User: The target is a VOC family protein from Alphaproteobacteria.

Target sequence: MRGLTPYFEVFDMNASLAFYRDQLGFEVLFASPEVQTAEGRFSHFVHLARDGAELMLNTAYDSNERPAQRSEPRWQGCRHTALYIACDDVVGMQAEITAKGLNAPTPATTGYGFLAFSISDPDGHGVVFQQPGSAALA

Starting binder sequence: MSYYERYSKEEQRLLRALVDLVKAYESGKVSKEEAKKRFKELEEEAANSKSPKNNHYLAPMLKGFRNIFGKV

Predicted starting complex, target first:
């Protein structure tokens, strides 16, 4: 086994980049050449990284132009997936993300004893930031 | 981190060829039909690659480039 990278198909690439790149601080390793469409200028493929975490995004359609409507089955499926991101400072992360325009909830202790908060990406994928709580470290 | 540290030499070569193809298409040096033909040849080259250093990124990348030209 040589690597694992999450791969998400996204409806609106610019919204996904506003979330992952601009607010969560991922950097673009590579993006396909941008296209100009009625929906704006964007890439159909983007490879993102922050520290040791990586993510690949493709547009969730096979044409150059975005369809008018999301796929309802795809939207419902995204709500059953999540990324868990280990943090050294979940409180600081929540404050940073909030300052960048995300409405992130106050961190709370989970049933398994971690301090965590969660948000959703534009397609409904869960994103959970967590660190060990005092009970988990004891 | 630069993209060539994550991608094999074979992947980097294919990416450069794909980017150059898009530039030739956008500048009018090749027609849409010729661009689709050349893209399909690059897809076949990628599928036949036997480099042990090729990574799992290649298929999503090719899908992103394919969307630029439409179905081929």
């Amino acid at each position: 086994m040589r690597g694992l990278t999450p791969y998400f198909e996204v409806f609106d690439m610019n919204a996904s980049l506003a979330f992952y790149r601009d607010q969560l601080g991922f950097e673009v390793l590579f993006a396909s050449p941008e296209v100009q469409t009625a929906e704006g200028r964007f890439s159909h493929f983007v490879h993102l990284a922050r520290d040791g975490a990586e993510l690949m995004l493709n547009t969730a359609y096979d044409s150059n132009e975005r369809p008018a409507q999301r796929s309802e089955p795809r939207w419902q499926g995204c709500r059953h997936t999540a990324l868990y991101i280990a943090c050294d400072d979940v409180v600081g992360m929540q404050a940073e993300i909030t300052a960048k325009g995300l409405n992130a909830p106050t961190p709370a202790t989970t049933g398994y004893g971690f301090l965590a908060f969660s948000i959703s990406d534009p397609d409904g994928h869960g994103v959970v930031f967590q660190q060990p709580g005092s009970a988990a470290l004891a | 981190m630069s993209y060539y540290e994550r991608y094999s030499k074979e992947e980097q070569r294919l990416l450069r060829a794909l980017v150059d193809l898009v530039k030739a298409y956008e500048s009018g040096k090749v027609s849409k039909e010729e661009a689709k033909k050349r893209f399909k040849e690059l897809e076949e080259e990628a599928a036949n690659s036997k480099s042990p250093k090729n990574n799992h990124y290649l298929a999503p990348m090719l899908k992103g480039f394919r969307n630029i030209f439409g179905k081929v």

Advisor: All structures and binding effects here are computational predictions, not experimental measurements.

User: Binder Ile68, in helix 4, packs against target Val35. Would Ile68 to Arg weaken binding?

Advisor: Yes, predicted binding is far weaker. Arginine still touches Val35, but a charged group probably suits this nonpolar spot poorly. The starting sequence remains the working design.

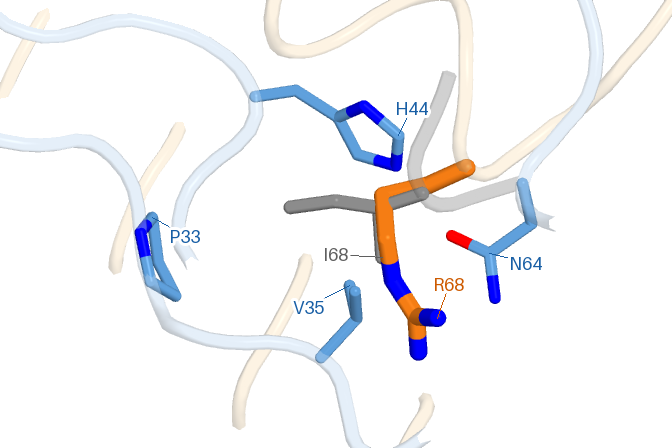
Ile68 to Arg near target Pro33, Val35 and His44, with the old side chain gray, the new one orange and target residues blue. These views use one predicted model apiece and draw its polar contacts as dashes; the text follows the consensus of the predictions, so the two can differ.

User: Binder Lys63, also in helix 4, hydrogen-bonds to the target backbone at Thr59 and Tyr61. Is Lys63 to Gln better or worse?

Advisor: Worse, in the prediction. Glutamine only grazes target Asn58 and Asp62. Shorter and uncharged, it seems unable to reproduce lysine's bonds.

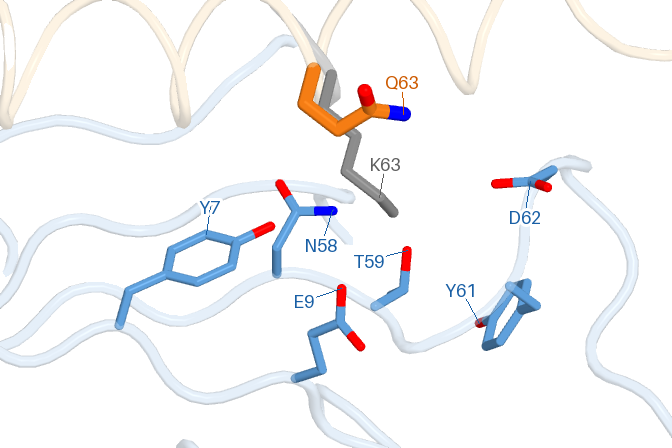
Lys63 to Gln near target Asn58, Thr59, Tyr61 and Asp62.

User: Binder Asn67 hydrogen-bonds to target His44, Thr59 and the Tyr61 backbone, and lies against Asp62. Does Asn67 to Asp make a stronger binder or a weaker one?

Advisor: A much weaker one, as modelled. Those hydrogen bonds disappear, probably because aspartate lacks the amide donor, and its negative charge sits close to that of target Asp62.

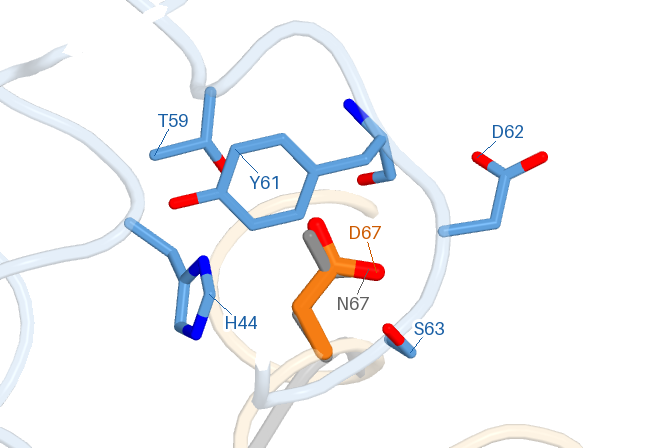
Asn67 to Asp near target His44, Thr59, Tyr61 and Asp62.

User: Is binding enhanced by Lys63 to Thr, at the lysine that bonds to the target backbone?

Advisor: No, it is expected to diminish. Threonine just brushes target Asn58 and appears too short to reach lysine's partners.

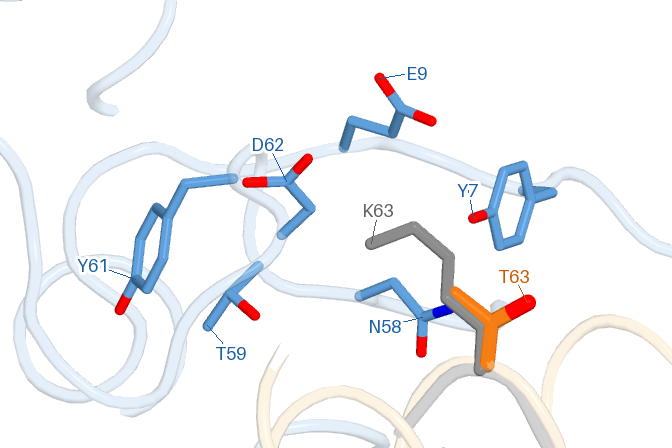
Lys63 to Thr near target Asn58, Thr59 and Tyr61.

User: True or false: Lys63 to Pro, at that same backbone-bonding position, changes binding very little.

Advisor: False; computed binding deteriorates sharply. Proline hardly meets target Tyr7 and Asn58, and binder Pro60 loses contact with target Phe45 and Asn58. Besides removing lysine's bonds, proline may distort helix 4.

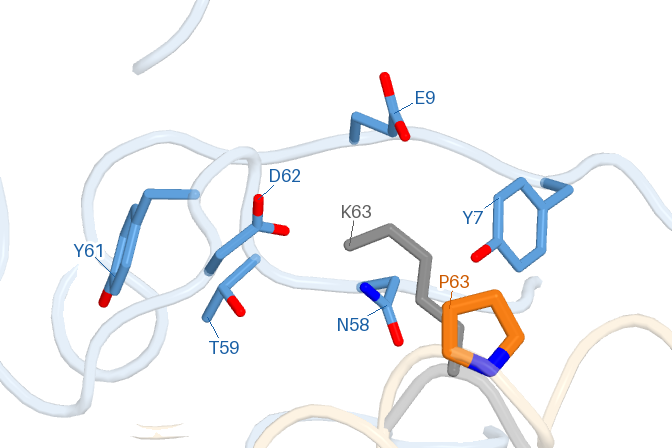
Lys63 to Pro near target Tyr7, Asn58, Thr59 and Tyr61.

User: Binder Glu26, in helix 1, only skims target Glu34. Should Glu26 to Asp be avoided?

Advisor: No, it boosts predicted binding, and this variant becomes the working design. Aspartate makes no lasting target contact here, while binder Tyr57 gains packing against target Thr5. Drawing a negative charge back from Glu34 may help, though the contacts offer no firm explanation.

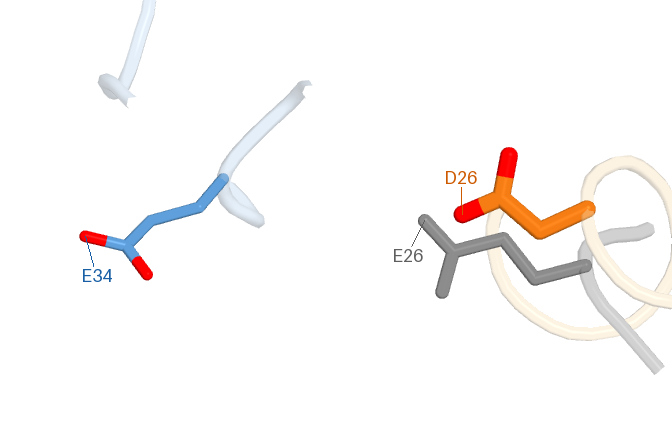
Glu26 to Asp near target Glu34.

User: In this working design, binder Asn67 bonds to target Thr59 and the Tyr61 backbone, and rests against His44, Asp62 and Ser63. Would Asn67 to Asp bind less well here?

Advisor: Yes, less well by prediction, so asparagine stays. The hydrogen bonds vanish again, and repulsion from target Asp62 probably adds to the cost.

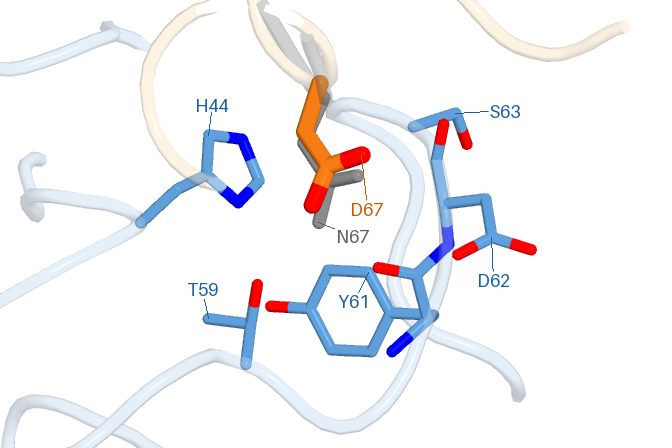
Asn67 to Asp near target His44, Thr59, Asp62 and Ser63.

User: Binder Met61, in helix 4, packs against target Phe45. Tell me whether Met61 to Arg leaves binding better or worse.

Advisor: Far worse, the model suggests. Arginine contacts target Phe45 and Met56, while binder Tyr7 loses its packing on target Phe30 and His47. Placing a charge on this hydrophobic strand surface is probably costly.

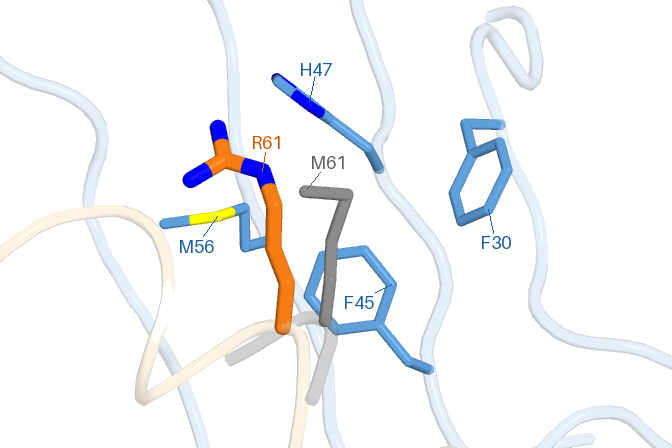
Met61 to Arg near target Phe30, Phe45, His47 and Met56.

User: Binder Phe65, further along that helix, covers target Phe30, Ser32 and Pro33. Is the Phe65 to His variant stronger or weaker?

Advisor: It is predicted to be much weaker. No reliable bound arrangement emerges, so its contacts are unknown. The smaller, more polar ring plausibly fails to supply the hydrophobic packing this patch needs.

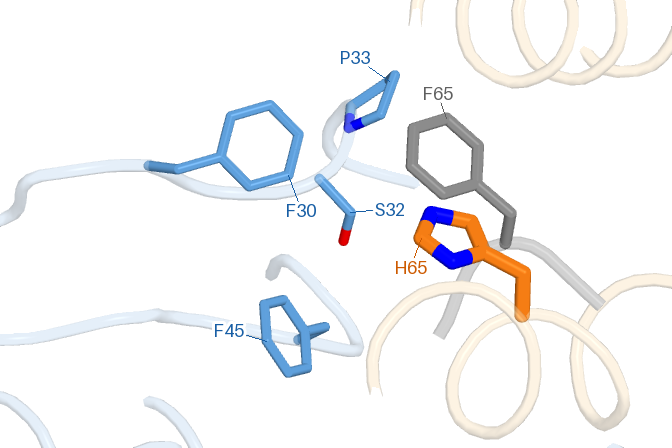
Phe65 to His near target Phe30, Ser32 and Pro33.

User: Binder Tyr57 touches target Thr5, His47 and Met56 and hydrogen-bonds to Glu54, while binder Met61 meets target Phe45. Do Tyr57 to Phe and Met61 to Ile together enhance binding?

Advisor: Yes, computed binding is enhanced, and both enter the working design. Phe57 keeps only the contact with target Met56, and Ile61 still meets Phe45. Binder Tyr3 takes over from binder Tyr7 in packing and hydrogen bonding at target His47. The nonpolar pair may fit this surface better, but neither replacement can be credited alone.

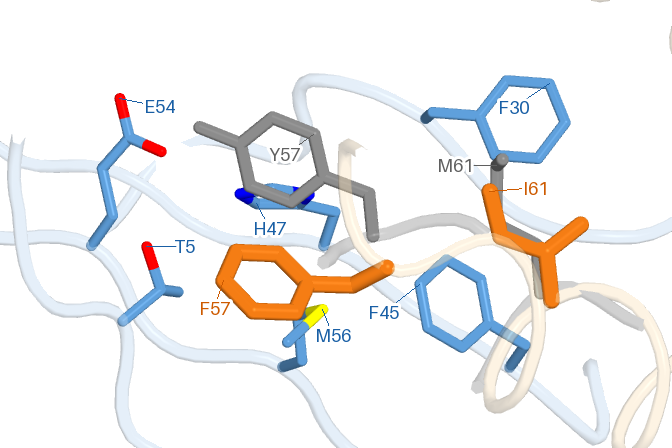
Tyr57 to Phe and Met61 to Ile near target Phe45, His47, Glu54 and Met56.

User: Binder Pro52, in helix 3, now has no persistent target contact. True or false: Pro52 to Phe makes little difference.

Advisor: False; modelled binding improves, and Phe52 joins the working design. It makes no persistent contact either, so the effect is probably indirect. In helix 1, binder Val19 gains packing on target Phe30 and Pro33, and binder Lys23 on Pro33. Binder Phe57 and Pro60 give up some contacts, suggesting that the binder settles differently.

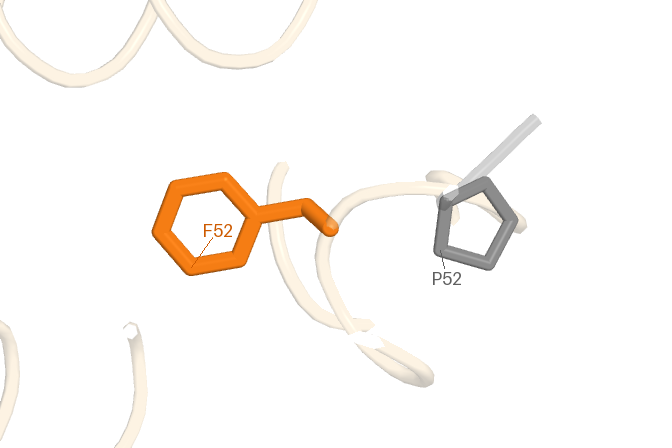
Pro52 to Phe, with the old binder laid onto the new pose and no target residue near enough to draw.

User: Binder Asp26 now touches target Val35, bonds to the Gln36 backbone and forms a salt bridge with Arg41. Should Asp26 to Ser be avoided?

Advisor: Yes, predicted binding drops. Serine holds none of those contacts, and binder Val19 and Lys23 lose theirs too. The carboxylate probably helps anchor helix 1 in this pose.

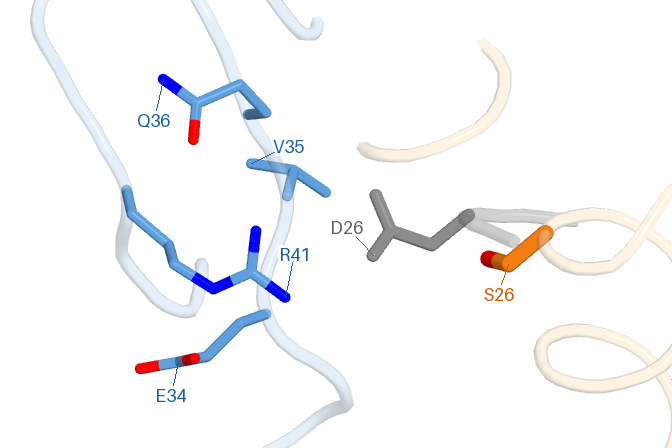
Asp26 to Ser near target Val35, Gln36 and Arg41.

User: Binder Gly70, in the loop after helix 4, grazes target Asp62. Would Gly70 to Ala bind less well?

Advisor: Yes, according to the prediction. Alanine packs against target Ser63, but binder Val19 and Lys23 lose their contacts. Even a small side chain here may tilt helix 1 away.

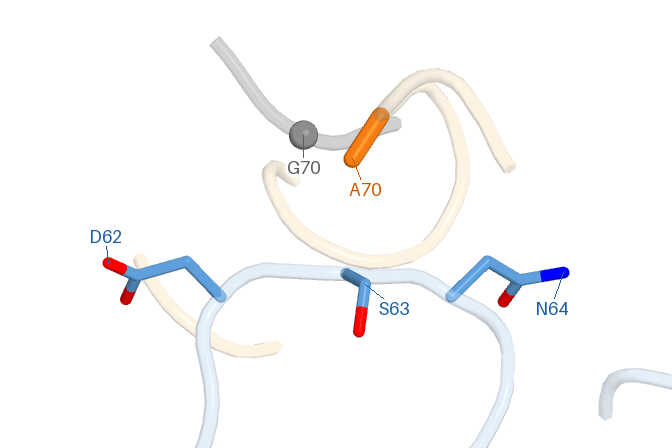
Gly70 to Ala near target Asp62, Ser63 and Asn64.

User: Binder Lys23 rests on target Pro33, and binder Gly70 skims target Asp62. Are Lys23 to His and Gly70 to Ser together better or worse?

Advisor: Worse, as computed. Ser70 bonds to the backbone of target Asp62 and touches Ser63, but His23 makes no lasting contact, and binder Val19 and Asp26 lose packing. This resembles the alanine variant, though either replacement could be responsible.

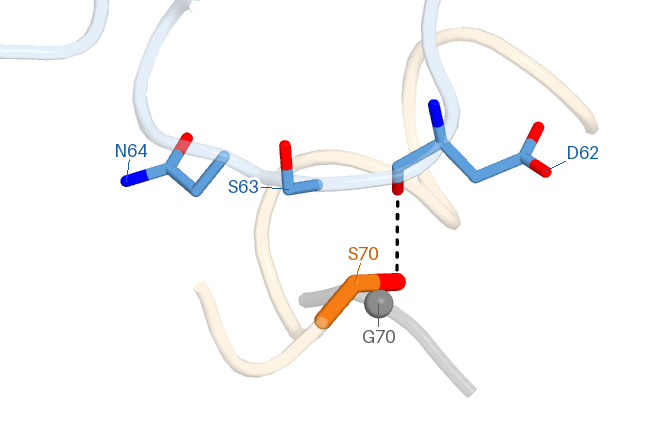
Gly70 to Ser near target Asp62, Ser63 and Asn64.

User: Binder Arg6, in the N-terminal loop, forms a salt bridge with target Glu54. Does Arg6 to Lys give a stronger binder or a weaker one?

Advisor: A far weaker one, in the model. Lysine loses the bridge and only brushes target His47. Positive charge alone seems insufficient; arginine's reach and branched tip probably matter.

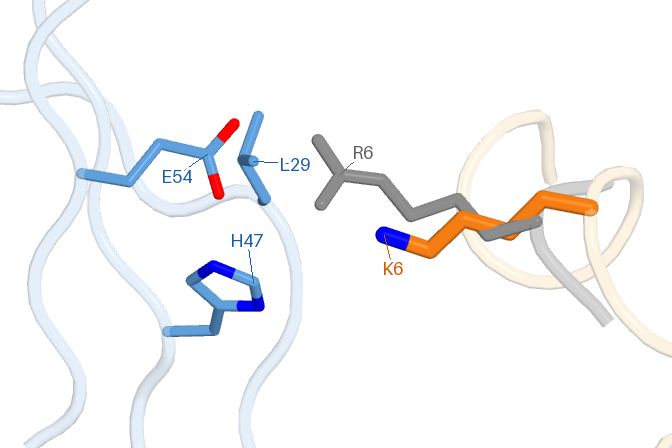
Arg6 to Lys near target Leu29, His47 and Glu54.

User: Binder Arg6 pairs with target Glu54, and binder Ile61 packs against target Phe45. Is binding enhanced by Arg6 to Tyr with Ile61 to Met?

Advisor: No, it is expected to diminish. Tyr6 packs against target Leu29, His47 and Glu54, trading the salt bridge for a hydrogen bond, while Met61 keeps the Phe45 contact. Binder Tyr7 displaces binder Tyr3 at target His47. The lost bridge may contribute, but the two effects cannot be separated.

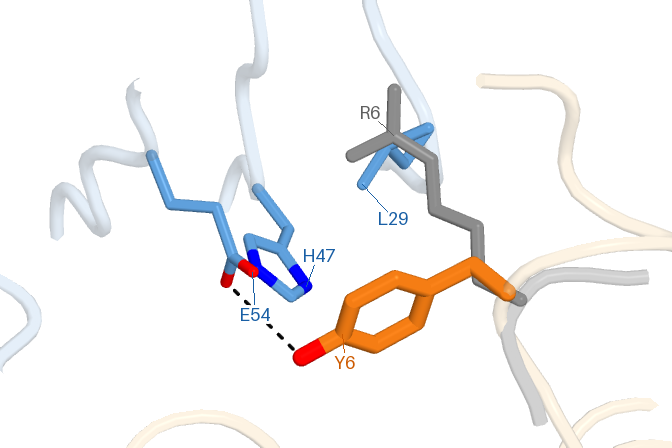
Arg6 to Tyr near target Leu29, His47 and Glu54, with the old binder laid onto the new pose.

User: Which design is best overall?

Advisor: The one carrying Glu26 to Asp, Tyr57 to Phe, Met61 to Ile and Pro52 to Phe. It has a confidently modelled interface and is predicted to bind far better than the starting design.

Final binder sequence: MSYYERYSKEEQRLLRALVDLVKAYDSGKVSKEEAKKRFKELEEEAANSKSFKNNHFLAPILKGFRNIFGKV

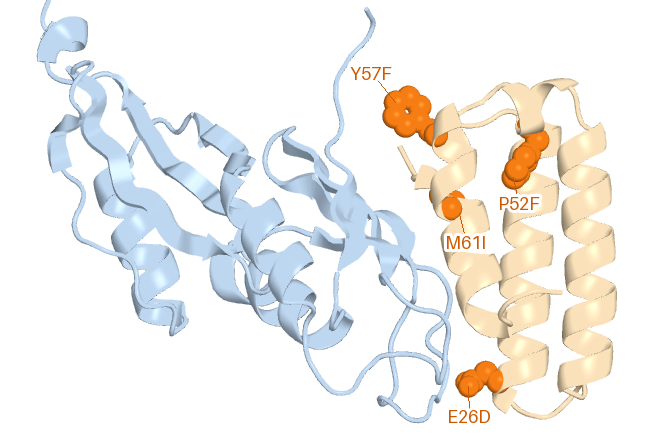
The whole final complex, with the target pale blue, the binder pale orange and side chains differing from the start as orange spheres.

User: What does this target want from a binder?

Advisor: The predictions favor a hydrophobic center: binder Phe65 and Val19 on target Phe30 and Pro33, Ile68 on target Val35, Ile61 on target Phe45, and Pro60 on target Tyr7 and Met56. Binder Tyr3 adds an aromatic hydrogen-bonding partner for target His47.

Around that center they favor specific polar side chains: binder Arg6 for target Glu54, Asp26 for target Arg41, the neutral Asn67 beside target Asp62, and the long Lys63, which pairs with target Glu9 in the final model. Binder Phe52 seems to help indirectly.

They disfavor arginine at binder positions 61 and 68, histidine at 65, aspartate at 67, shorter residues at 63, lysine at 6, and losing Asp26 or Gly70, both of which appear to help keep helix 1 against the target.